Designing an antibody Fv against a PhnB-like protein

The target is a PhnB-like domain-containing protein from Pseudooceanicola.

Target sequence: MRVQPFLMFQGTAAEAAETYAGLFPDGSFRIEQAGPDGEAMLLKVSIGGQDLSFLESPVPHAFGFTPTFSLKVDCDTRAEVDHLYGALIDGGSALMELGEYPFSPWYGWLTDRFGLSWQIGISPTE

Starting Fv, with heavy (HC) and light (LC) chains each numbered sequentially: VH: QVQLVQSGAEVKKPGSSVKVSCKASGYTFKYLYIHWVRQAPGQGLEWIGYIILANGNTEYNQKFKDKATITADESTNTAYMELSSLRSEDTAVYYCARLHPLDDYWGQGTLVTVSS VL: DIQMTQSPSTLSASVGDRVTITCSASSSVFLLHWYQQKPGKAPKLLIYTASNLQSGVPARFSGSGSGTEFTLTISSLQPDDFATYYCHQGFGGQRTFGQGTKVEVK

Predicted complex (target, then binder):
């Protein structure tokens, strides 16, 4: 039995999958199901050792991603944090600006241009 | 060690514009946020917006989106705020600031006076 | 956008008084901060994340609260504490200050 995060997008699933896969050294994605014109409907994404599924919603919804759910990235260096944060903040907005905090020497919390929430930082010691 | 130094006071006529500068020095983060906050005489603090110096990304308080334009020159670590179509109610002290819990710094303020 | 309402707007007090200022938010606030401002000066951060004293702030200042209701307390008012106090919502892209509370000599 295995749990896999399953994310539904509303028009941006393929762009998001490609964007995220390109940001992680071992990142990859594939189209699992395509529509009649070759458009991606279901994608498998692998980033940071985590397998994800991205669904392109077939219909519009009044709800979307909220910061209640985030992908949390535990980085080893400030350079890794800056790389991910810089790429994801473009077209997005900060929830907590990148910087030092009592719980992390380098951390930021953002909603990216696709609406997904990310927490990116150096893990605290202990 | 981080300092935010603003340009000097300005006296302007109604209908004109003004551009206030804010130079960051000391330790510079790649994604430093510079916020702008105004305070009219005898009034409270109002958040205007911010810019990220590294990429020029901005966010505005809706109240000010047609009044203020925030820009940056990353090469000089300087943020700018331009106020357009000035009116007497735009008379205020304008601060730039880093609004971060462990790293909170404010510029000295720039008084902009709009009078006929 | 989260609206912040401080109470009272003005407070007259004497040295030695216990002073309490409240800040009510229109929705839950994660990063609530308190600032002190004296005439002609930029605001100074006193308390971050509801209850943590900034370095160099006297122990007579304390903060409490969560969700939508927050309190700044000065346990024994000193002459240096006559100032205007602002709460500030620091979470998210939008920032909001309360309207301020002026603490003045009775």

All structures here are models, and all effects on binding are predicted from them, not measured.

Trial 1 combines HC H100L with LC Y48L. HC His100 lies against target Gly99, Glu100 and Tyr101, hydrogen bonding to the Glu100 backbone and to Tyr101, while LC Tyr48 grazes target Pro102. The pair greatly underperforms the starting design in silico. No reliable pose emerges, plausibly because leucine cannot replace the histidine's hydrogen bonds.

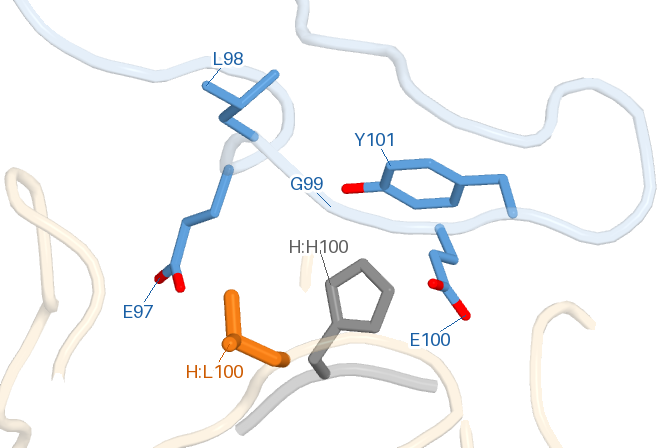
HC H100L beside target Gly99, Glu100 and Tyr101, with the old side chain gray, the new one orange and target residues blue. These views use one predicted model apiece and draw its polar contacts as dashes; the discussion ignores those that don't recur across predictions.

Trial 2 makes HC F29M and LC G93P. HC Phe29 rests on target Trp106, and LC Gly93 shares a backbone hydrogen bond with target Ala94. In silico this outperforms the start, so both mutations are kept. Methionine retains the Trp106 contact, while proline, lacking an amide hydrogen, loses the bond and meets target Ser93. A stiffer loop may help, though neither mutation is tested alone.

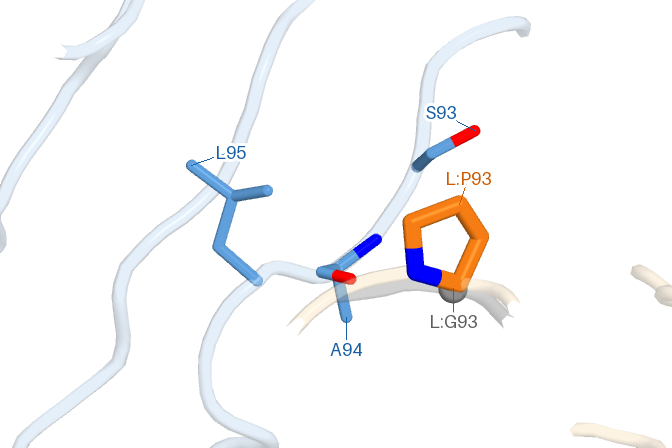
LC G93P near target Ser93, Ala94 and Leu95.

Trial 3 adds HC Y33F/T58A and LC Q54A. HC Tyr33 hydrogen bonds to target Tyr85 and touches Ala94 and Glu97; the other two make no lasting contact. The result outperforms the best design so far by a wide margin in silico, and all three mutations carry forward. HC Phe33 now packs against Tyr85, suggesting that a nonpolar ring suits this spot. HC Tyr50 gains contact with Ala94, and LC Arg95 trades its Glu97 salt bridge for a bond to the Ala94 backbone. The two noncontacting mutations may also contribute.

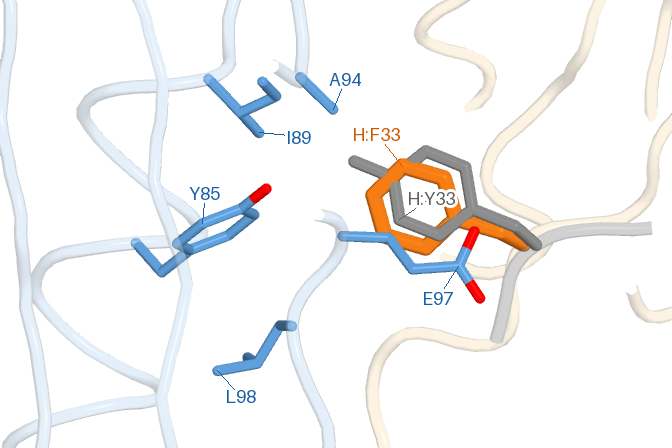
HC Y33F among target Tyr85, Ala94 and Glu97.

Trial 4 tests HC L99D/L102E. HC Leu99 brushes target Glu97, and HC Leu102 covers target Glu100, Tyr101 and Pro102. The variant underperforms heavily in silico. Both new carboxylates lie near target glutamates, so charge repulsion is a likely cause.

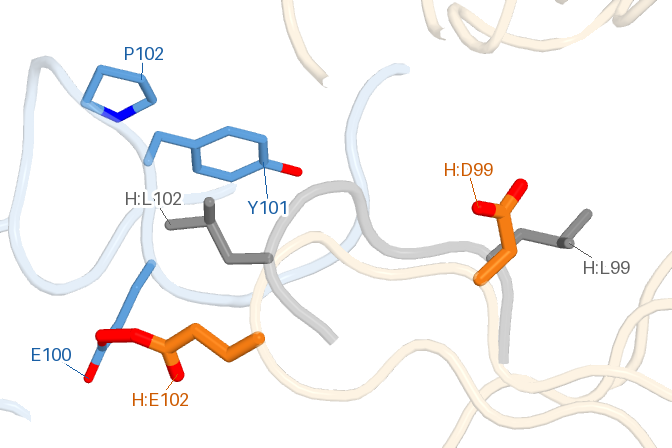
HC L99D/L102E with target Glu100, Tyr101 and Pro102.

Trial 5 brings together HC N55I/N57Y and LC G92K. HC Asn55 skims target Gly86 and Ile89, HC Asn57 touches Ile89 and bonds to its backbone, and LC Gly92 pairs backbone to backbone with target Leu95. In silico, the combination strongly underperforms. The lysine preserves that pairing, but the tyrosine shifts to target Gly91 and Gly92. Losing the hold on Ile89 may be part of the cost.

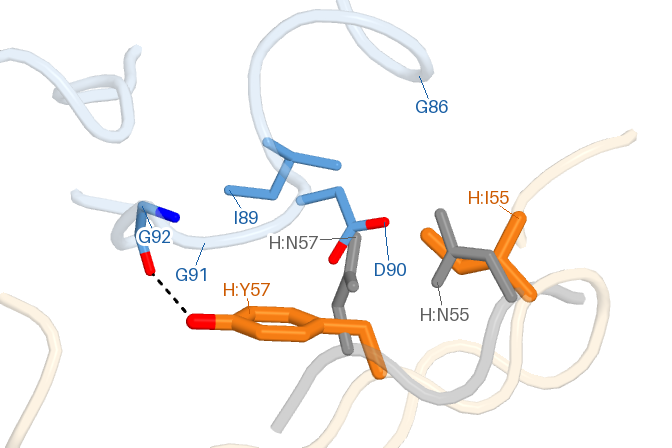
HC N55I/N57Y near target Gly86, Ile89, Gly91 and Gly92.

Trial 6 introduces HC M29E/N57Q and LC G92V, at positions contacting target Trp106, Ile89 and Leu95, respectively. It underperforms the best design so far in silico. Glutamate still meets Trp106 and glutamine still bonds to Ile89, but valine loses the Leu95 backbone bond, and HC Tyr50 lets go of target Ala94. Weaker attachment along this target strand could explain the decline.

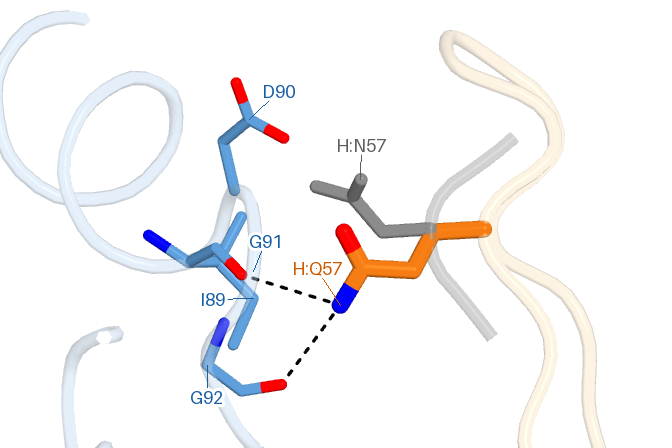
HC N57Q beside target Ile89 through Gly92.

Trial 7 makes HC Y31T/L102Y and LC F91I. HC Tyr31 lies on target Asp82, Gly86 and Leu98, HC Leu102 on target Glu100 through Pro102, and LC Phe91 on target Leu95, Met96 and Trp109. This set underperforms by a large margin in silico. Threonine reaches only target Tyr85, isoleucine keeps only Met96, and the new tyrosine misses Pro102. The two smaller side chains probably cannot cover what the rings did.

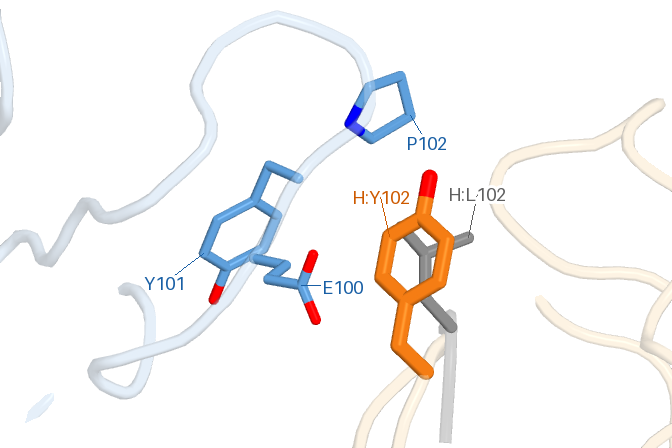
HC L102Y against target Glu100, Tyr101 and Pro102.

In trial 8 the mutations are HC F33S/Y50Q/E59H. HC Phe33 contacts target Tyr85, Ala94 and Glu97, HC Tyr50 touches and bonds to Ala94, and HC Glu59 bonds to target Ser93. The design greatly underperforms in silico. Serine retains only Glu97, and the other replacements make glancing contact, which likely leaves the target strand poorly held.

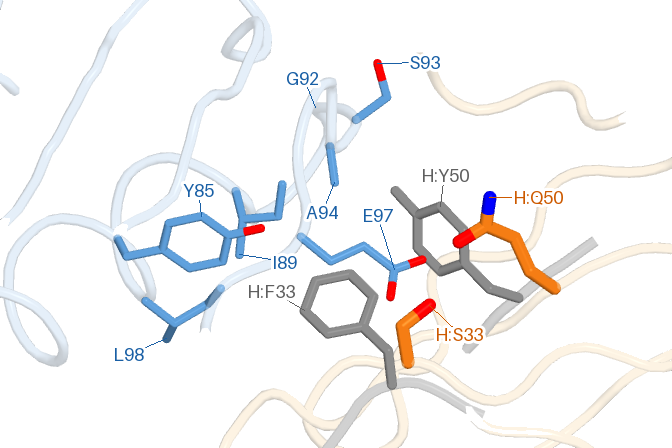
HC F33S/Y50Q around target Tyr85, Ala94 and Glu97.

Trial 9 combines HC P101G with LC F91W/P93G. HC Pro101 grazes target Tyr101, LC Pro93 skims target Ser93 through Leu95, and LC Phe91 sits on target Leu95, Met96 and Trp109. In silico it underperforms severely. Tryptophan keeps those partners and adds target Pro67, while HC Leu102 loses Tyr101. The contacts hardly explain so large a drop; replacing two prolines with glycines may leave the loops too flexible.

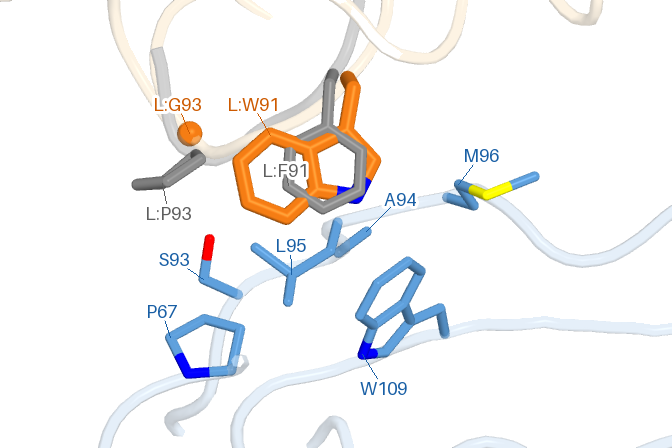
LC F91W/P93G with target Pro67, Leu95, Met96 and Trp109.

Trial 10 pairs HC L102G with LC R95H. The leucine covers target Glu100 through Pro102, and the arginine bonds to the target Ala94 backbone. The variant roughly matches the best design so far in silico and is not adopted. Neither new residue holds a steady contact, so the old contacts seem dispensable, unless gains elsewhere compensate: HC Asn57 bonds to target Gly92, and LC Phe30 reaches target Met96.

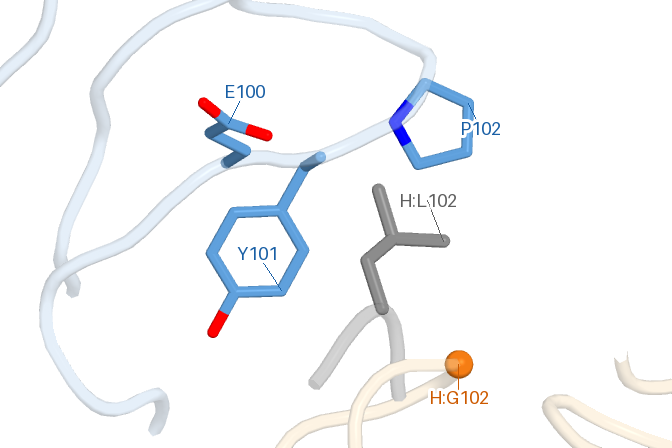
HC L102G beside target Glu100, Tyr101 and Pro102.

Trial 11 tests HC L99F with LC R95G, replacing a light touch on target Glu97 and the bond to target Ala94. The pair underperforms drastically in silico, and the complex cannot be modelled with confidence. The larger ring may crowd its neighbors, or glycine may loosen the LC loop.

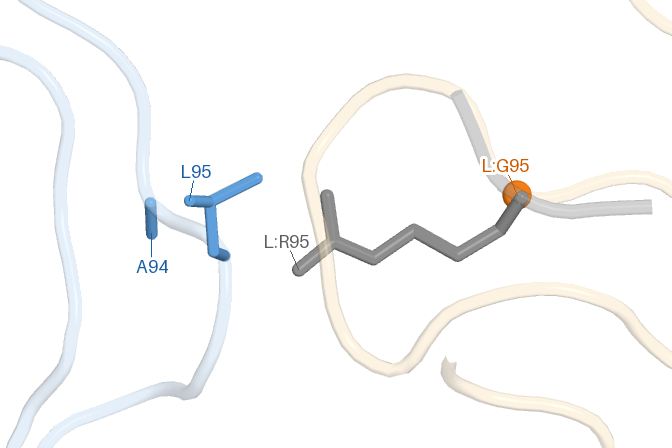
LC R95G near target Ala94 and Leu95.

Trial 12 couples HC H35V with the same LC R95G. HC His35 hydrogen bonds to target Glu97, and LC Arg95 to target Ala94. In silico, this too greatly underperforms, without a dependable pose. Valine cannot offer Glu97 a hydrogen bond, but the glycine shared with trial 11 is also a suspect.

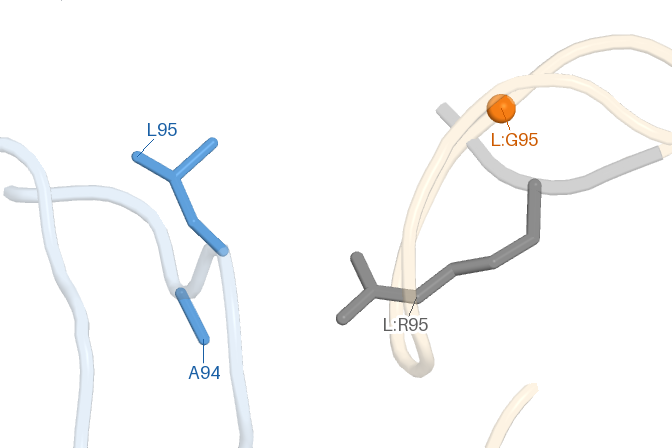
LC R95G alongside target Ala94 and Leu95.

Trial 13 makes HC F33N/R98G and LC F91E. HC Phe33 touches target Tyr85, Ala94 and Glu97, HC Arg98 forms a salt bridge with Glu97, and LC Phe91 covers target Leu95, Met96 and Trp109. The trio heavily underperforms in silico. Asparagine keeps only Glu97, the salt bridge disappears, and glutamate scarcely reaches the hydrophobic patch. Lost packing and lost charge pairing probably add up.

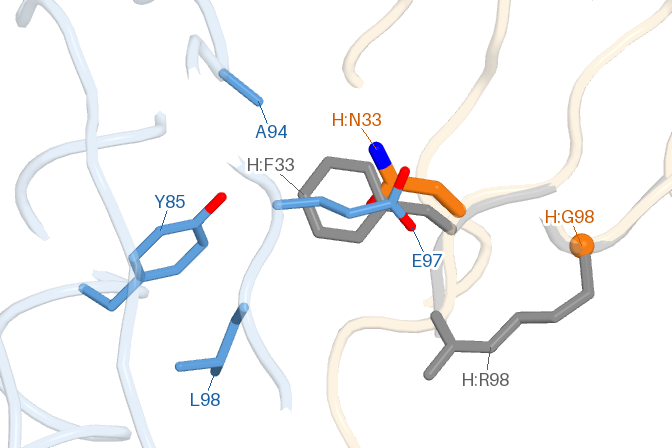
HC F33N/R98G with target Tyr85, Ala94, Glu97 and Leu98.

Trial 14 introduces HC N57K/L102D and LC G90Q. HC Asn57 holds target Ile89, HC Leu102 lies over target Glu100 through Pro102, and LC Gly90 brushes target Leu95. By a wide margin, the result underperforms in silico. With no trustworthy pose the cause is uncertain, though aspartate near Glu100 could repeat the repulsion suspected in trial 4.

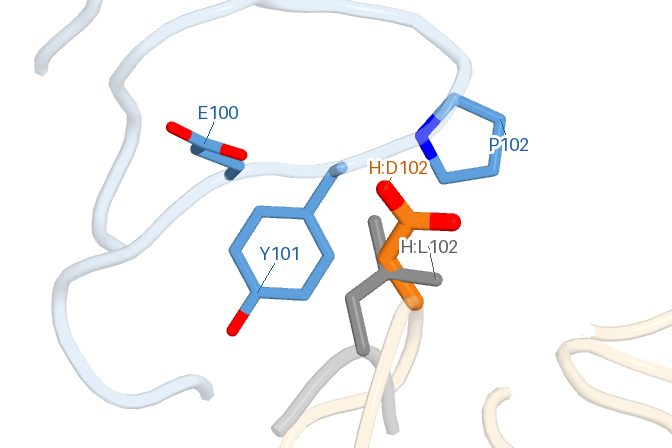
HC L102D near target Glu100, Tyr101 and Pro102.

Trial 15 tests HC Y31F/Y50A. HC Tyr31 rests on target Asp82, Gly86 and Leu98, and HC Tyr50 touches target Ala94 and bonds to its backbone. The variant underperforms in silico. Phenylalanine loses Leu98, alanine makes no lasting contact, and hydrogen bonds to target Ile89 and Ser93 also vanish. Either tyrosine may help position its neighbors.

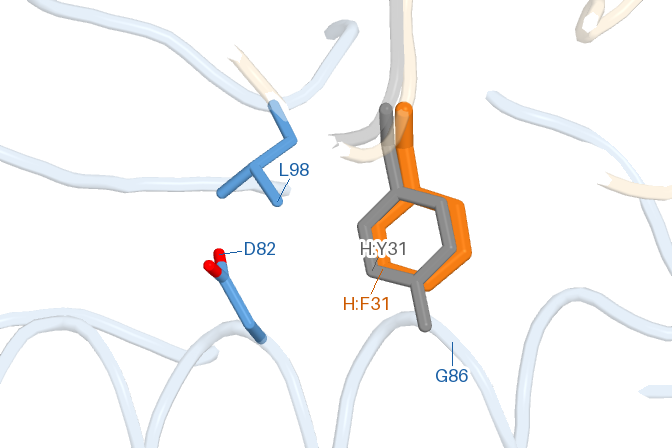
HC Y31F against target Asp82, Gly86 and Leu98.

The best design overall comes from trial 3 and carries HC F29M/Y33F/T58A and LC Q54A/G93P. It far outperforms the start in silico, with moderate confidence in its modelled interface.

Final sequence: VH: QVQLVQSGAEVKKPGSSVKVSCKASGYTMKYLFIHWVRQAPGQGLEWIGYIILANGNAEYNQKFKDKATITADESTNTAYMELSSLRSEDTAVYYCARLHPLDDYWGQGTLVTVSS VL: DIQMTQSPSTLSASVGDRVTITCSASSSVFLLHWYQQKPGKAPKLLIYTASNLASGVPARFSGSGSGTEFTLTISSLQPDDFATYYCHQGFGPQRTFGQGTKVEVK

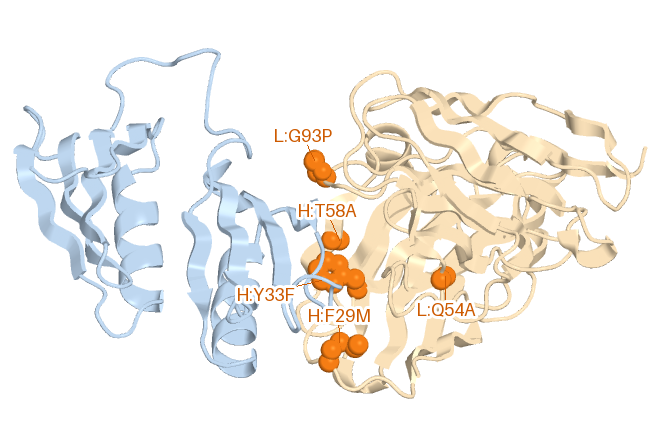
The final complex, with the target pale blue, the binder pale orange and side chains that differ from the start as orange spheres.

Against this target, the predictions favor aromatic side chains around the stretch from Ala94 to Leu98: HC Phe33 against target Tyr85 and Ala94, HC Tyr50 on Ala94, HC Tyr31 reaching Leu98, and LC Phe91 over Leu95, Met96 and Trp109. They favor polar partners too, with HC His35 and Arg98 at target Glu97, and HC Asn57, HC His100 and LC Gly92 bonding to the target backbone. HC Met29 on target Trp106 and proline at LC 93 are favored as a pair, while the contacts of HC Leu102 and LC Arg95 look less essential.

The predictions disfavor designs that put acids near target Glu97 and Glu100, shrink the interface rings at HC 31, 33 and 50 or LC 91, or place glycine at HC 101, LC 93 or LC 95. Because every trial changes several residues, each single-position preference remains an inference.